Mutations in a nanobody designed against a BrnT family toxin

The target is a BrnT family toxin from Gammaproteobacteria: MPVLSLFGLIFEWHDDKFELVHKKRGITLDEVASVFFDSNSLEKEDFGAYSEQRTLIIGMSNQARLLVVVWTQRDETYRIITAFFPTKHQEREYAHARH

The starting binder is a nanobody (VHH): EVQLVESGGGLVQPGGSLRLSCAASGFDFDDNILSWVRQAPGKGLEWVATIRPDGDDKDYVDSVKGRFTISRDNAKKSLYLQMNSLRAEDTAVYYCAKPLSSPGSGASRGQGTLVTVSS

Everything said here about structures and binding comes from computational prediction, not from measurement. Residues are numbered sequentially along each chain, without an antibody numbering scheme.

The site on the target includes a strand-and-loop segment (S5, F7, G8, L9, I10), the helical residues F36 and F37, strand residues E43, I57, W71, Q73 and Y78, and the loop residue E76. At the start, the binder's CDR2 and framework W47 meet the first segment, its S35 and V37 lie against target F37, and its CDR3 reaches across target F36, E43 and W71. Each candidate mutates the parent sequence, meaning the best binder design so far.

1. R52K, in CDR2, is computed to be favorable. The arginine hydrogen-bonds to the backbone of target G8 and rests against target I10, whereas the lysine only grazes them. The positive charge stays and the contacts thin out, so they do not explain the gain. K52 is carried forward.

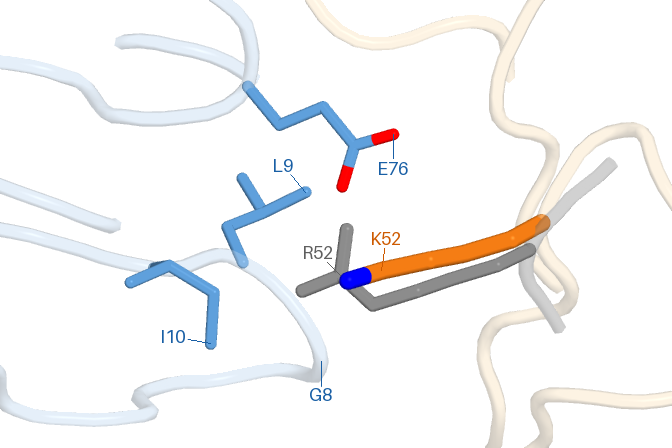
R52K near target G8, L9, I10 and E76, with the old side chain gray, the new one orange and target residues blue. In every panel, a dashed line is a polar contact in that particular model; the text follows the consensus of the predictions, so the two can differ.

2. With P53R + L100A, predicted binding is stronger. In CDR2, P53 has no stable partner, but R53 lies against target E76, forming a salt bridge and a backbone hydrogen bond. In CDR3, alanine gives up leucine's packing against target E43 and W71 while keeping the backbone hydrogen bonds to target F36 and Y78. Charge pairing and reduced bulk may both help, though their effects are not separated. Both mutations enter the parent sequence.

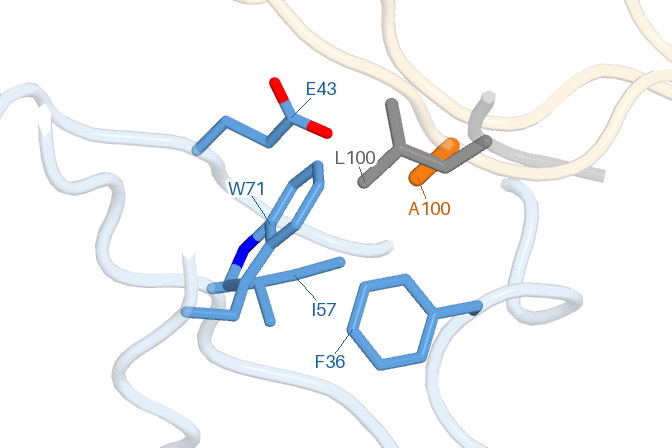
L100A among target F36, E43, I57 and W71.

3. A100P + G104I + S108G, all in CDR3, is computed to be strongly unfavorable. P100 adds packing against target E43, I57 and W71, I104 meets target E43 to E45, and position 108 stays marginal. However, proline has no amide hydrogen, and the backbone bond to target F36 disappears. Binder P99 and A107 also leave target F37. These losses plausibly outweigh the added packing.

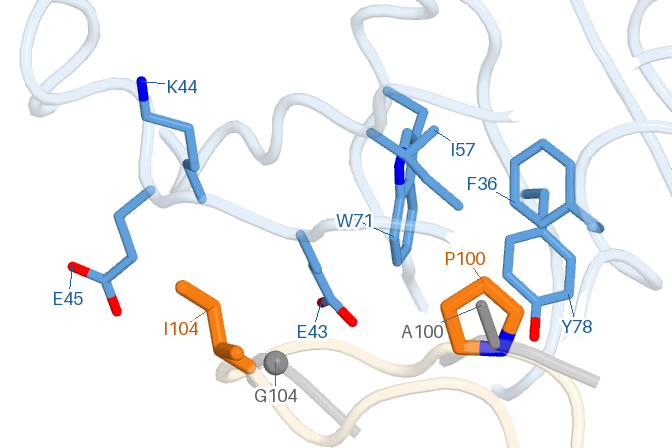
A100P + G104I with target F36, E43, K44, E45, I57, W71 and Y78.

4. G55P, in CDR2, strengthens predicted binding and is kept. Neither residue holds a contact with the target. Elsewhere, binder G104 gains a backbone hydrogen bond to target E43, while binder D57 approaches the like charge of target E76. Proline restricts the backbone, so the benefit may come indirectly from a stiffer loop.

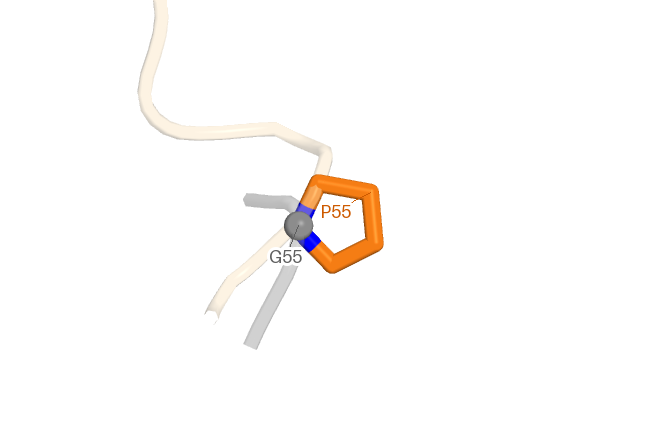
G55P, with no target residue near enough to be drawn.

5. For T50I + P103M + G106Y, predicted binding is much weaker. In CDR2, isoleucine touches target G8 and L9 but lacks threonine's hydroxyl, and the hydrogen bond to the target F7 backbone is lost. In CDR3, M103 gains packing along target E43 to E45, while Y106 hardly engages. Binder S35 and D59 also lose packing. The missing hydrogen bond is a reasonable suspect, though it is not isolated.

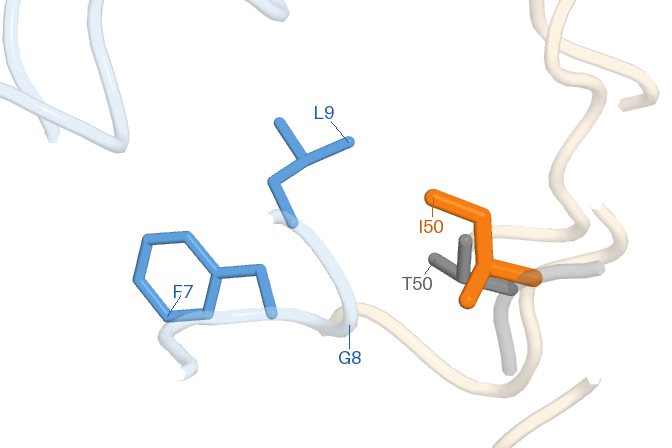
T50I beside target F7, G8 and L9.

6. D59Y + P99R + A100Y is computed to be highly unfavorable. In the parent sequence, D59 of CDR2 sits against target G8, P99 against target L9 and F37, and A100 against target F36. The candidate cannot be placed reliably on the target, so its contacts are unknown. Added bulk and charge may fit this largely nonpolar surface poorly.

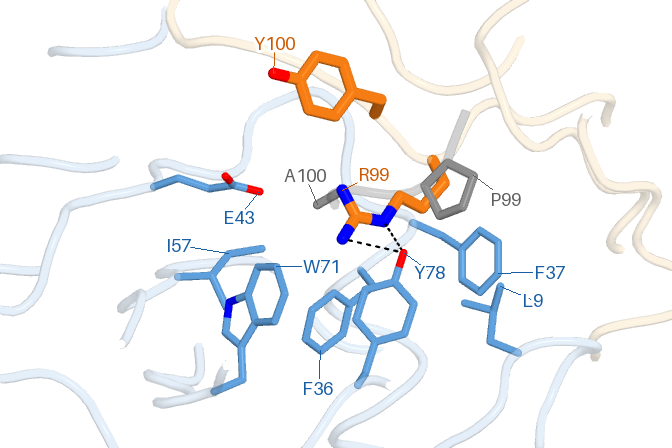
P99R + A100Y with target L9, F36, F37, E43, I57, W71 and Y78.

7. S102T + P103V, in CDR3, leaves predicted binding about the same. T102 keeps serine's backbone hydrogen bond to target Q73, adds a side-chain bond to it, and packs against target W71 and Q73. V103 only brushes Q73, and binder G104 loses its bond to target E43. Gains and losses may cancel, and the pair is not adopted.

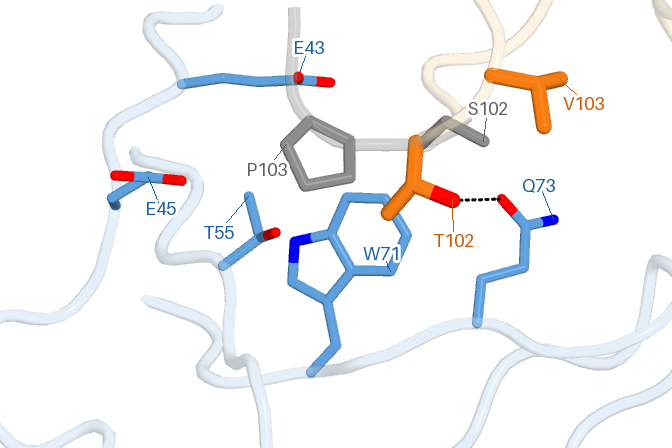
S102T + P103V near target E43, E45, T55, W71 and Q73.

8. I33A + T50V makes predicted binding far weaker. I33, in CDR1, lies against target L9 and E76, and alanine has much less surface to offer them. Valine resembles T50 in shape but lacks the hydroxyl that bonds to the target F7 backbone. Either loss could matter, but there is no dependable model of this complex to examine.

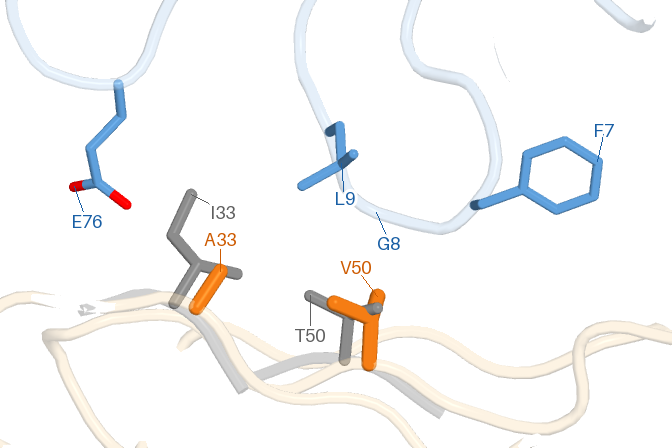
I33A + T50V with target F7, G8, L9 and E76.

9. A100S is computed to be unfavorable. Serine retains alanine's contacts and adds hydrogen bonds to target E43 and the target F36 backbone, while binder G104 loses its bond to E43. A hydroxyl must shed water to enter an interface, and the new bonds may not repay that cost beside an aromatic ring. A100 stays.

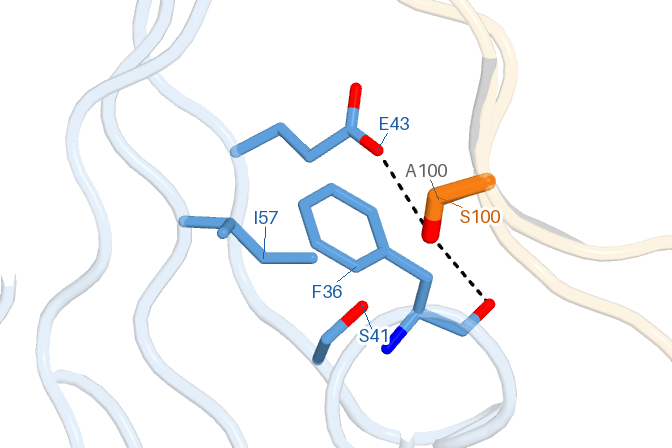
A100S among target F36, S41, E43 and I57.

10. With S102T + P103V + S105G, predicted binding is stronger. T102 again adds packing against target W71 and Q73 and a hydrogen bond to Q73, while V103 has no lasting contact. Only S105G distinguishes this from candidate 7, so it makes the difference in this setting. Serine and glycine both merely skim target E43, which suggests an effect on CDR3 backbone freedom. All three mutations are carried forward.

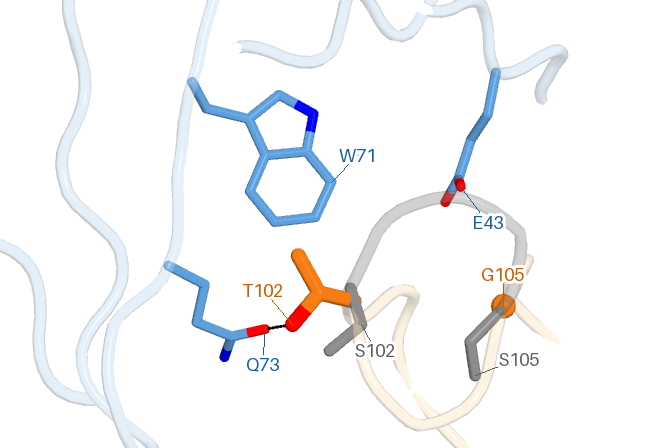
S102T + S105G near target E43, W71 and Q73.

11. K52R + R53Q + A100L is computed to be strongly unfavorable. R52 bonds to the target G8 backbone and forms a salt bridge with target E76. Neutral Q53 hydrogen-bonds to E76 but loses the salt bridge and packing of R53. L100 adds contact with target E43, I57 and W71, while binder I33, V37 and W47 each lose some packing. Local gains may come at the expense of the wider fit.

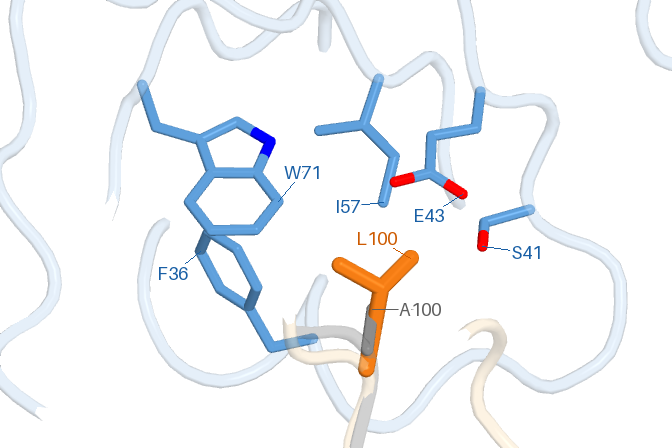
A100L among target F36, S41, E43, I57 and W71.

12. K52G + R53T + T102S greatly weakens predicted binding. G52 all but loses lysine's contact with target E76, and T53 still hydrogen-bonds to that glutamate but cannot form a salt bridge. S102 keeps its hydrogen bonds to target Q73 while no longer packing against it. Removing both positive charges beside E76 is a likely cause, although no single mutation can be blamed.

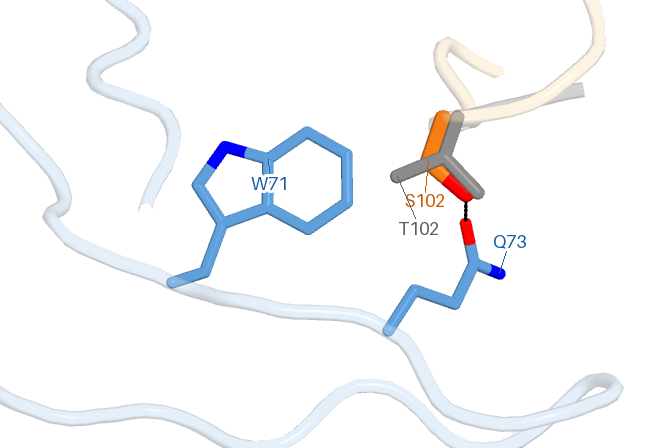
T102S beside target W71 and Q73.

13. K52R alone is computed to be roughly neutral. Arginine lies against target E76, as lysine now does, and regains the bond to the target G8 backbone and the contact with target I10. K52 stays. Its advantage in candidate 1 does not recur, so the preference seems to depend on the surrounding sequence.

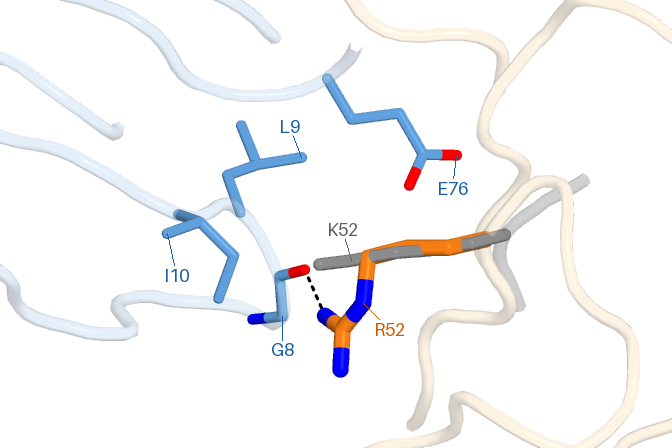
K52R near target G8, L9, I10 and E76.

14. For S101F, in CDR3, predicted binding is weaker. Serine makes only glancing contact with target E43, W71, Q73 and Y78, whereas phenylalanine presses against target Q73 and E76. Binder R53 gains a salt bridge to target D75, but binder T102 leaves target W71 and binder D59 loses a hydrogen bond to target S5. The ring may suit its polar neighbors poorly and shift the binder.

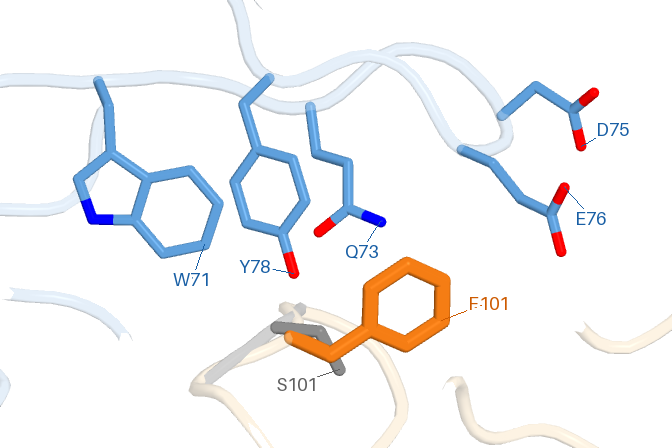
S101F with target W71, Q73, D75, E76 and Y78.

15. A97P + S101L, in CDR3, is computed to be very unfavorable. Both original residues touch the target only lightly, A97 at target F37, and the candidate has no trustworthy binding geometry. Proline might distort the base of the loop, or leucine might be too bulky at 101, but the contacts cannot settle this.

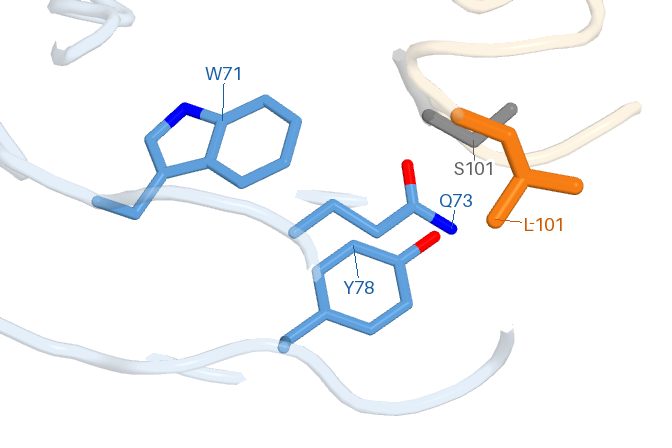
S101L near target W71, Q73 and Y78.

16. K52R + A100L + T102S weakens predicted binding. R52 again reaches target G8 and I10, and L100 reaches target E43, I57 and W71. S102 retains only its backbone bond to target Q73, and binder V37 leaves target F37. Because K52R alone changes little, suspicion falls on the larger residue at 100, the smaller one at 102, or both.

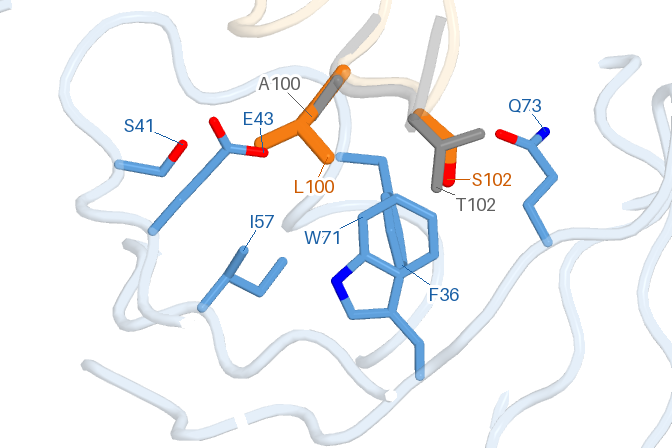
A100L + T102S with target F36, S41, E43, I57, W71 and Q73.

17. With D28T + D31K + K52L, predicted binding is essentially unchanged. The CDR1 positions 28 and 31 make no regular target contact before or after. L52 gives up close contact with target E76, but binder D57 no longer sits near that like charge, which may compensate. The parent sequence is retained.

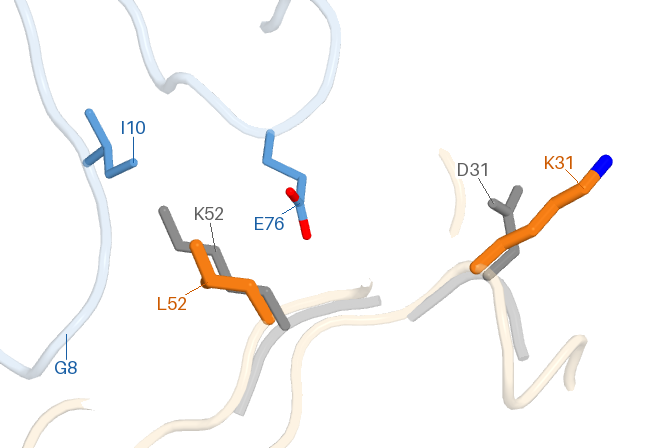
D31K + K52L with target G8, I10 and E76.

18. D30S, in CDR1, is computed to be about neutral and is not adopted. Neither aspartate nor serine engages the target consistently, which fits a position where removing a charge matters little.

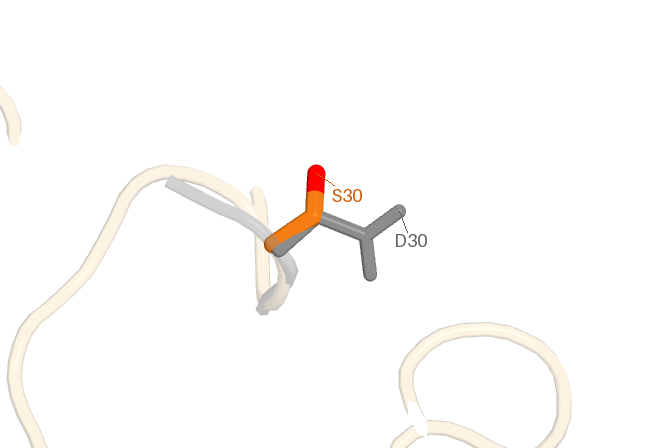
D30S, with no target residue close enough to appear.

19. For S35A + A100V + G105F, predicted binding is much weaker. A35, in CDR1, still meets target F37, and F105, like glycine, scarcely reaches target E43. V100 keeps its backbone bonds and adds packing against target E43, I57 and W71, while binder V37 leaves target F37. Bulk at 100 or lost flexibility at 105 could be responsible, and S35A cannot be excluded. None is kept.

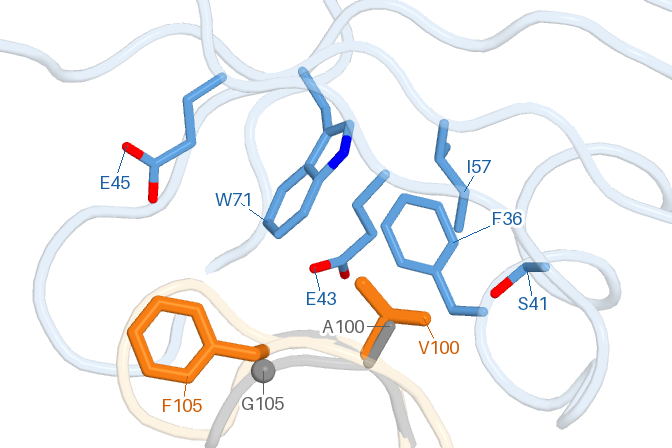
A100V + G105F with target F36, S41, E43, E45, I57 and W71.

The best design overall is candidate 10, which carries R52K + P53R + G55P + L100A + S102T + P103V + S105G. Its predicted binding is far stronger than that of the starting nanobody, and its interface is modelled with confidence.

Its sequence is: EVQLVESGGGLVQPGGSLRLSCAASGFDFDDNILSWVRQAPGKGLEWVATIKRDPDDKDYVDSVKGRFTISRDNAKKSLYLQMNSLRAEDTAVYYCAKPASTVGGGASRGQGTLVTVSS

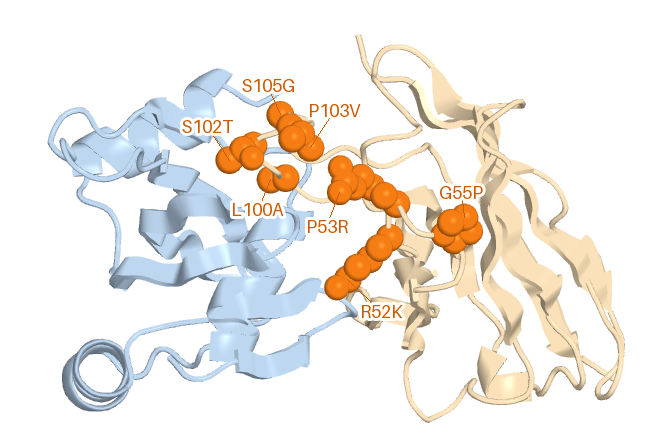
The whole final complex, with the target pale blue, the binder pale orange and side chains that differ from the start as orange spheres.

The predictions favor a binder that holds target F36 and Y78 through the backbone of position 100, with a small nonpolar side chain there. Serine is computed to be less favorable than alanine, and every candidate introducing proline, valine, leucine or tyrosine has weaker predicted binding, though always alongside other mutations. Nearby, binder S35, V37, P99 and A107 cover target F37, and I33 and P99 cover target L9. Binder W47 and T50 hydrogen-bond to the target F7 backbone, so the hydroxyl at 50 appears worth keeping.

The predictions also favor arginine at 53, facing target E76, and threonine at 102, against target W71 and Q73, although neither is tested alone. Proline at 55 and glycine at 105 seem to help through loop shape. Positions 28, 30, 31 and 52 tolerate some change while R53 is present. The changes to avoid are added bulk at 100 or 101, loss of the backbone amide hydrogen at 100, and removal of both positive charges beside target E76. On this surface, extra contacts alone are a poor guide to stronger predicted binding.